# A nanobody on the helical face of an Hpt domain

The surface this nanobody covers is built mostly from helices, with a short stretch of loop, and it mixes acidic and polar side chains with hydrophobic ones. It belongs to an Hpt domain-containing protein from Rhodobacterales.

Target sequence: MIDWNKVHELREDIGREDFSEVVDLFLEEVELTIAALGNADRSMEHDLHFLKGSASNLGFVAFADLCRQGETAASQGNAGKVNVPEIVGIYRDSKDAFLTDFDLKLAG

Starting nanobody: EVQLVESGGGLVQPGGSLRLSCAASGFPLIYYYMSWVRQAPGKGLEWIGRIWLAGGTIYNPSLKSLVTISRDNSKNTLYLQMNSLRAEDTATYYCARAEGLNPHDLGDLDIWGQGTTVTVSS

Nothing here is measured in an assay; every structure and every effect on binding is a model's prediction. Residues are numbered sequentially along each chain, without an antibody numbering scheme.

All three of the binder's complementarity-determining regions (CDRs) reach the target. CDR1 lies against target residues from R42 to S54, and CDR2 follows the helix bearing E21, V22, L25 and E29. CDR3 meets a hydrophobic patch that includes target L10, I14 and F26. Each mutant is made from the running best, initially the starting nanobody, and is compared with it.

## CDR2 beside target E21 and V22

If we introduce I58L, what we see is looser predicted binding. Binder I58 rests against target E21 and V22, whereas leucine leaves both and touches D18. The two side chains are equal in size and differ in where they branch, so shape probably matters here as well as hydrophobicity. I58 stays.

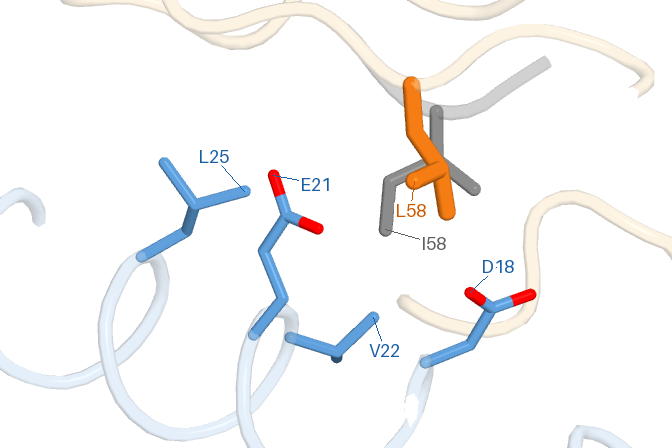
I58L near target D18, E21, V22 and L25, with the old side chain in gray, the new one in orange and target residues in blue. In every panel, a dashed line is a polar contact in that particular model; only those that persist from model to model count as bonds in the text.

## CDR1 around target H46

Here the binder carries Y32N, which is predicted to underperform the running best. Binder Y32 only grazes target H46 and H49, and asparagine makes no lasting contact. So small a change in contacts hardly explains the result. The ring may help support the shape of CDR1, and it is retained.

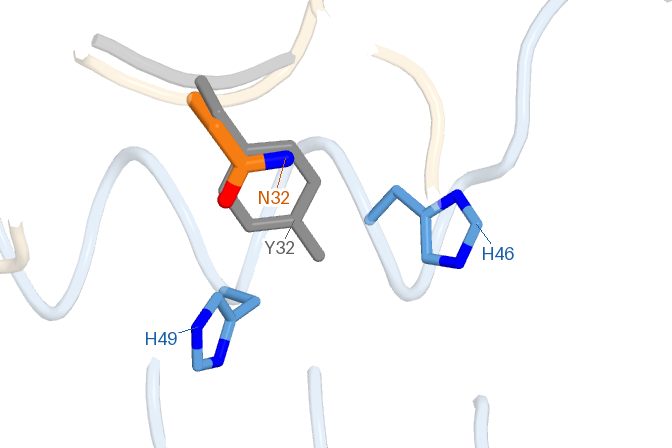
Y32N in the binder, beside target H46 and H49.

The model suggests that Y31A leaves affinity for the target lower than before. Binder Y31 lies across target R42, S43, H46 and D47 and hydrogen-bonds to the S43 backbone. The alanine mutant cannot be placed reliably on the target, so its contacts are unknown. A methyl group offers neither the broad ring nor the hydroxyl, which is the likely problem. The mutation is dropped.

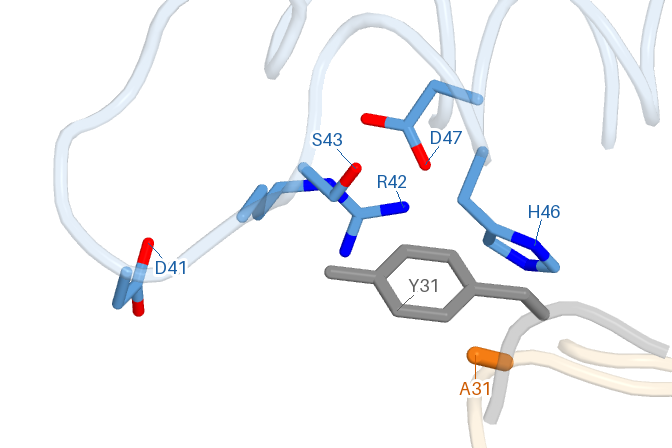
Y31A with target R42, S43, H46 and D47.

## CDR2 at target E29

With L53Y, the binder's modelled hold on the target is about unchanged. Binder L53 touches target E29 and F50, and its backbone hydrogen-bonds to E29. Tyrosine keeps that bond and the F50 contact, reaches T33 and D47, and hydrogen-bonds to both the side chain and backbone of D47.

Elsewhere, the backbones of binder G55 and G56 bond to target E29, and binder W52 meets F26. Against these gains, binder Y31, E99 and L101 lose their links to target D47, H49 and L58, respectively. Gains and losses appear to cancel, and the starting design remains the running best.

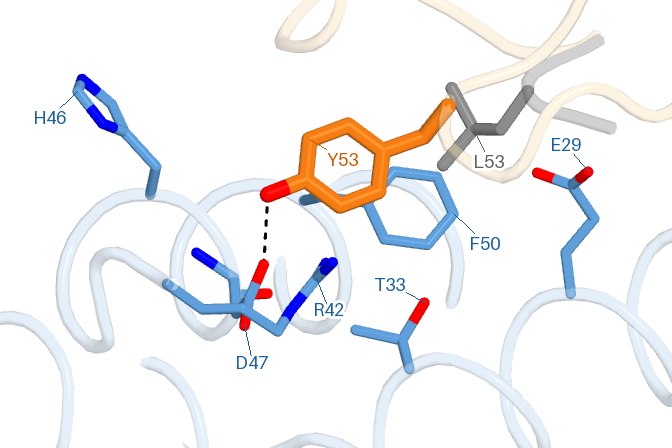
L53Y among target E29, T33, D47 and F50.

The binder is next altered by A54V, and its predicted grip tightens. Binder A54 offers only a backbone hydrogen bond to target E29. Valine preserves it and also settles against E28 and E29. Glutamate has a nonpolar stem below its charged tip, which plausibly suits a small hydrophobic neighbour. The gain comes even though binder L101 loses target L58 and binder P103 loses target I14. A54V is carried forward.

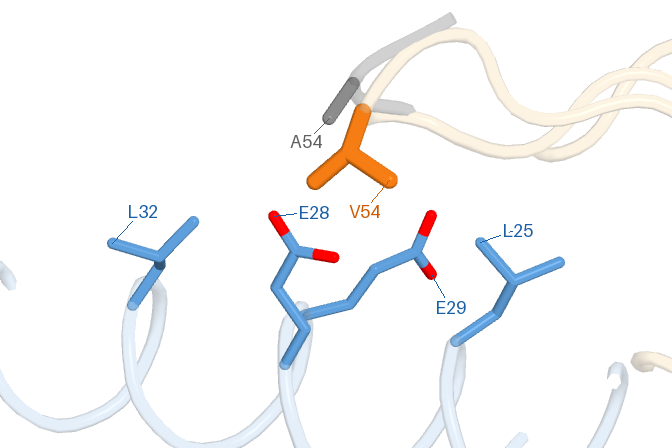
A54V alongside target L25, E28, E29 and L32.

## CDR3 at target H49 and D13

Computed affinity following E99I turns out lower. Binder E99 hydrogen-bonds to target H49, while isoleucine merely brushes H49, G53 and S54. A carboxylate is a natural partner for histidine, and a hydrocarbon side chain cannot replace that bond, which probably accounts for the decline. Binder L101 regains target L58, but E99 remains the favored choice.

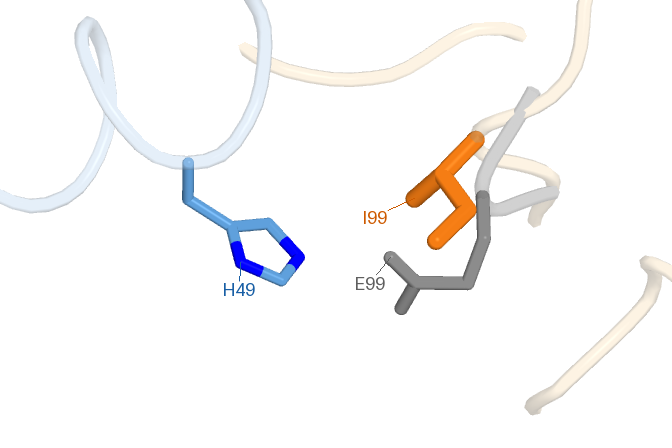
E99I opposite target H49.

If we introduce H104V, we can expect roughly steady binding. In the running best, binder H104 leans on target D13 and I14 and hydrogen-bonds to the D13 backbone. Valine keeps only the touch on D13, while binder P103 returns to I14. Either the histidine contributes little or its neighbour compensates. The mutation is not kept.

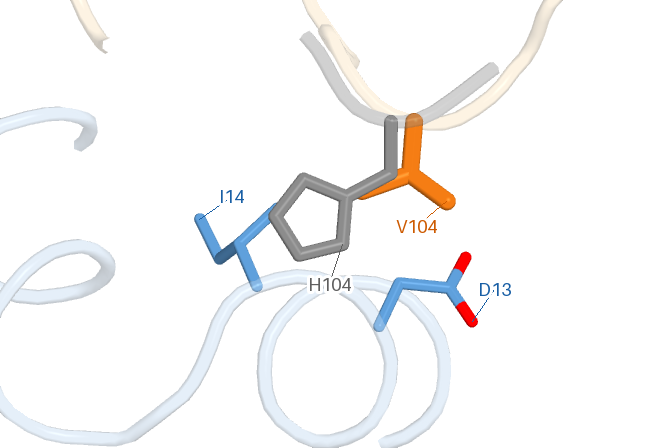
H104V next to target D13 and I14.

## CDR1 and CDR3 around target S54 and N57

Now the binder carries Y33F, which about matches the running best in predicted binding. Binder Y33 sits against target F50 and S54 and hydrogen-bonds to E29 and S54. Phenylalanine lacks the hydroxyl and retains only F50. Binder W52 gains target F26 and F50, and binder V54 gains L32, while binder I58 and L101 lose V22 and F26, respectively. The hydroxyl's bonds may be worth little, or the new nonpolar contacts may offset their loss. The running best is unchanged.

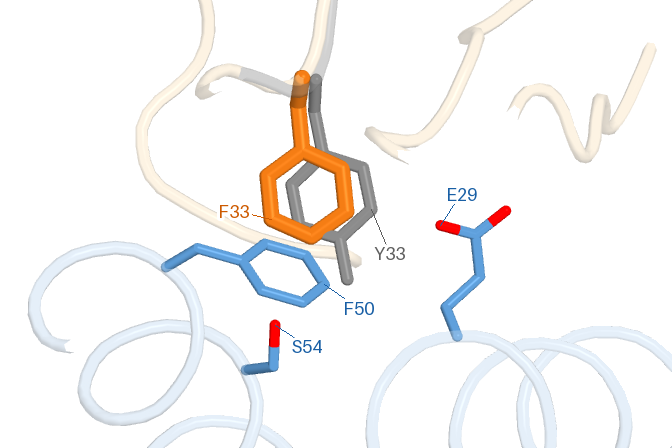
Y33F with target E29, F50 and S54.

The model suggests that L101D leaves affinity far lower than before. Binder L101, in CDR3, nestles among target L10, V22, F26 and N57, with a backbone hydrogen bond to N57. With aspartate, no dependable arrangement of the complex emerges. The likely reason is that this largely greasy site would strip water from a carboxylate without offering an opposite charge in return. Leucine stays.

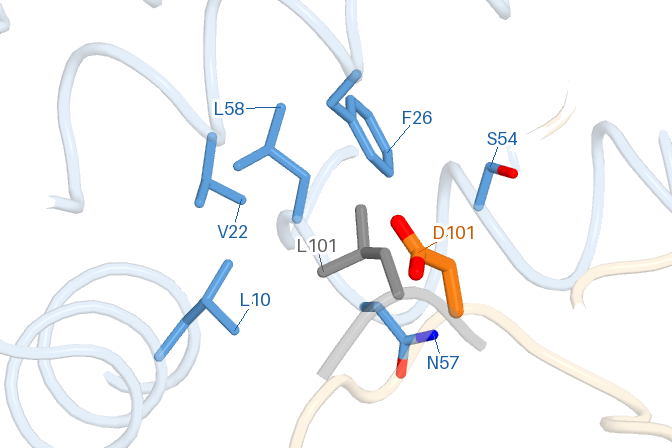
L101D amid target L10, V22, F26, N57 and L58.

With Y33R, the predicted hold on the target tightens greatly. Like tyrosine, arginine at this CDR1 position lies against target F50 and hydrogen-bonds to S54, but it turns the hydrogen bond with E29 into a salt bridge. Since removing the hydroxyl changes little, the added positive charge is the most plausible source of the gain.

The surroundings shift too. Binder Y31, L101 and P103 pick up target R42, L58 and I14, respectively. Binder P28 eases away from H46, binder W52 leaves V22, and binder V54 loses its backbone bond to E29. The running best is now Y33R+A54V.

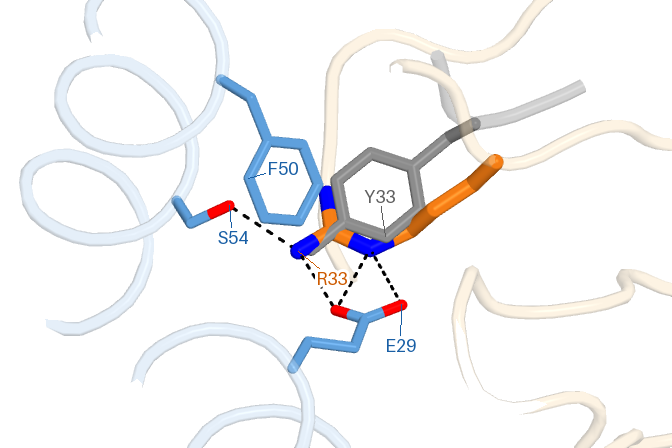
Y33R with target E29, F50 and S54.

## CDR1 and CDR2 along target S43 to F50

The binder is altered by Y32L, and its modelled grip loosens. Both side chains only skim target H46, so the visible difference lies next door: binder Y31 loses its contacts with target S43 and H46, including the hydrogen bond. This apparently outweighs new links from binder W52, N102 and H104 to target V22, L10 and D13. Taken with Y32N, the result suggests that Y32 helps position its neighbour, and the tyrosine is kept.

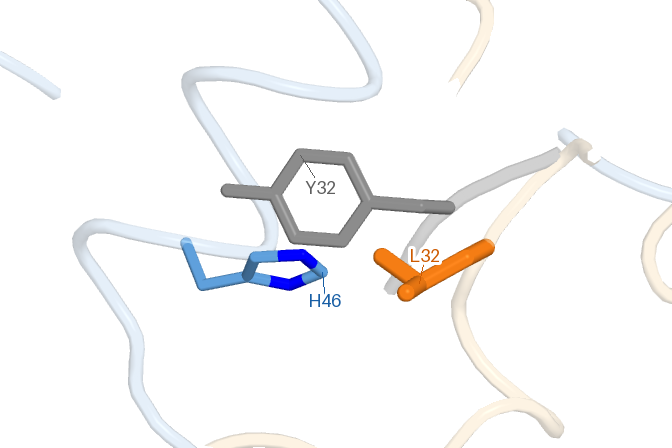
Y32L beside target H46.

Predicted affinity following L53Y, this time on Y33R+A54V, turns out lower. Tyrosine preserves leucine's contacts with target E29 and F50 and adds a hydrogen bond to T33, but its earlier bonds to D47 are absent. Binder Y32 engages target H46 and binder W52 regains V22, while binder Y31 lets go of S43 and D47, which may be the cost. A mutation that is neutral in one background can be harmful in another. L53 stays.

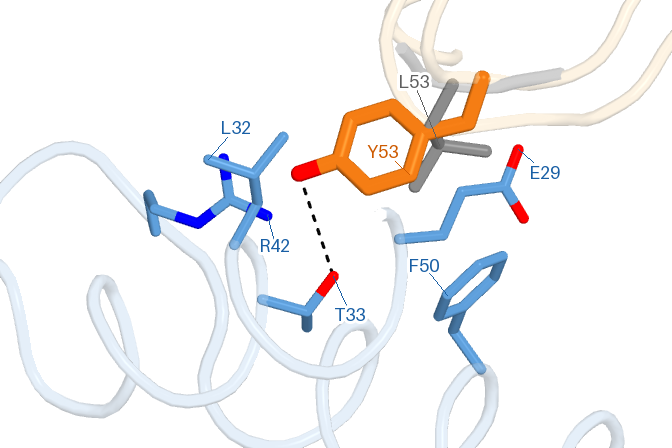
L53Y near target E29, L32, T33 and F50.

Here the binder carries L53H, which is predicted to fall far short of the running best. Histidine keeps the contact and backbone bond with target E29 but loses F50. As with tyrosine, binder Y31 parts from S43 and D47, and binder W52 gains V22. The missing F50 contact may therefore explain the steeper fall, with a polar ring serving that aromatic surface less well than leucine. The mutation is discarded.

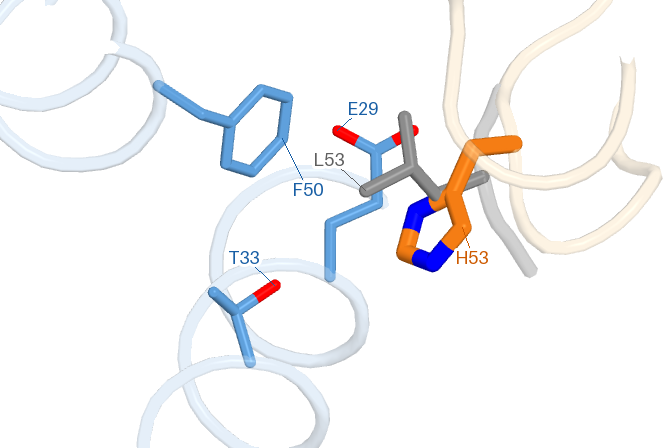
L53H with target E29, T33 and F50.

## The binder's prolines, near target I14 and H46

The model suggests that P103M leaves affinity about where it was. Binder P103, in CDR3, touches target I14, and the longer methionine also reaches D18 and V22. Binder P28 and W52 recover H46 and V22, and binder V54 regains its backbone bond to E29. The extra contacts bring no clear benefit, perhaps because a flexible residue costs more to hold still than proline. P103 is retained.

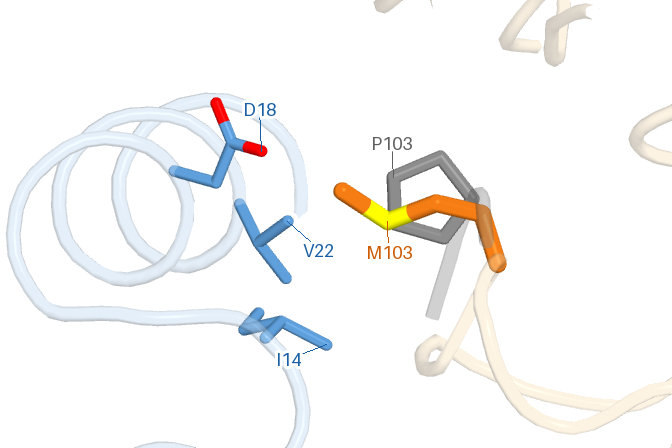
P103M beside target I14, D18 and V22.

With P28S, the computed hold on the target tightens. Binder P28, in CDR1, makes only glancing contact with target H46, and serine has no persistent partner. Binder Y31 also loses R42, so the contacts do not explain the improvement. Replacing proline may let the loop adopt a more comfortable shape, though that is conjecture. P28S joins the running best.

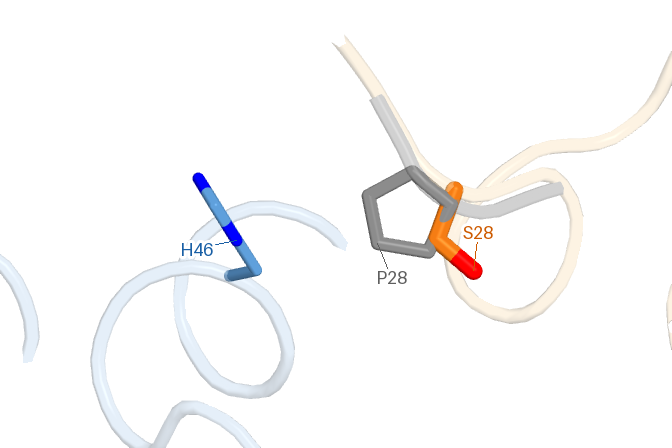
P28S near target H46.

## CDR2 over target L25

The binder is altered by W52H, and its predicted grip stays much as it was. Both rings lie on target L25 and E29, and histidine adds a hydrogen bond to E29. Binder E99 and N102 gain contact with target H49 and L10, while binder L53 and L101 no longer rest against E29 and L58. The smaller ring seems sufficient but offers no advantage, so W52 stays.

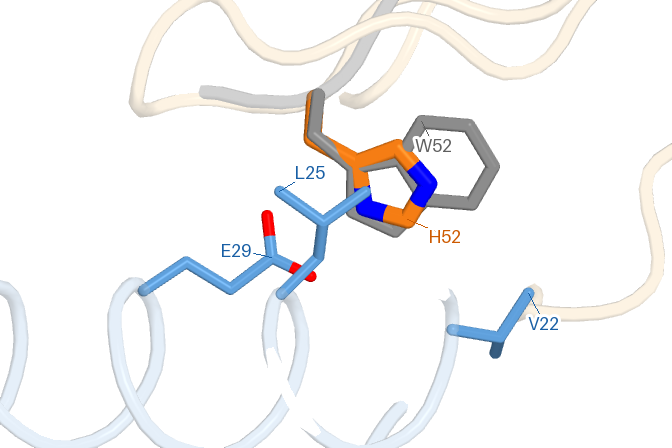
W52H with target V22, L25 and E29.

## The whole interface

The best design overall is P28S+Y33R+A54V. It is predicted to bind far better than the starting nanobody, and its interface is modelled with confidence.

Final nanobody: EVQLVESGGGLVQPGGSLRLSCAASGFSLIYYRMSWVRQAPGKGLEWIGRIWLVGGTIYNPSLKSLVTISRDNSKNTLYLQMNSLRAEDTATYYCARAEGLNPHDLGDLDIWGQGTTVTVSS

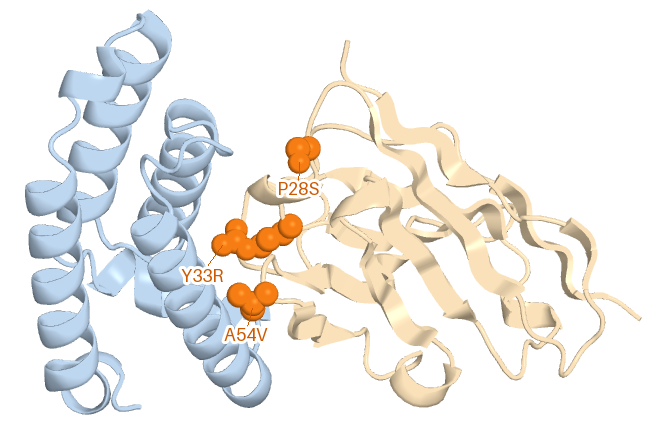
The final complex, with the target in pale blue, the binder in pale orange and the side chains changed by P28S+Y33R+A54V as orange spheres.

The predictions favor a binder that engages target E29 and F50 together. That means arginine at binder position 33 for the salt bridge, leucine at 53 to cover F50, and valine at 54 against E28 and E29. They also favor leucine at 101 in the hydrophobic patch, tyrosine at 31 across target S43, H46 and D47, glutamate at 99 for target H49, and isoleucine at 58. Tyrosine at 32 and serine at 28 are preferred despite little direct contact, while positions 52, 103 and 104 each tolerate the one alternative tried.

Above all, the predictions argue against aspartate at binder position 101 and histidine at 53. They also disfavor removing the rings at 31 and 32, putting a nonpolar side chain at 99, and gaining new contacts at the expense of those between binder Y31 and target S43.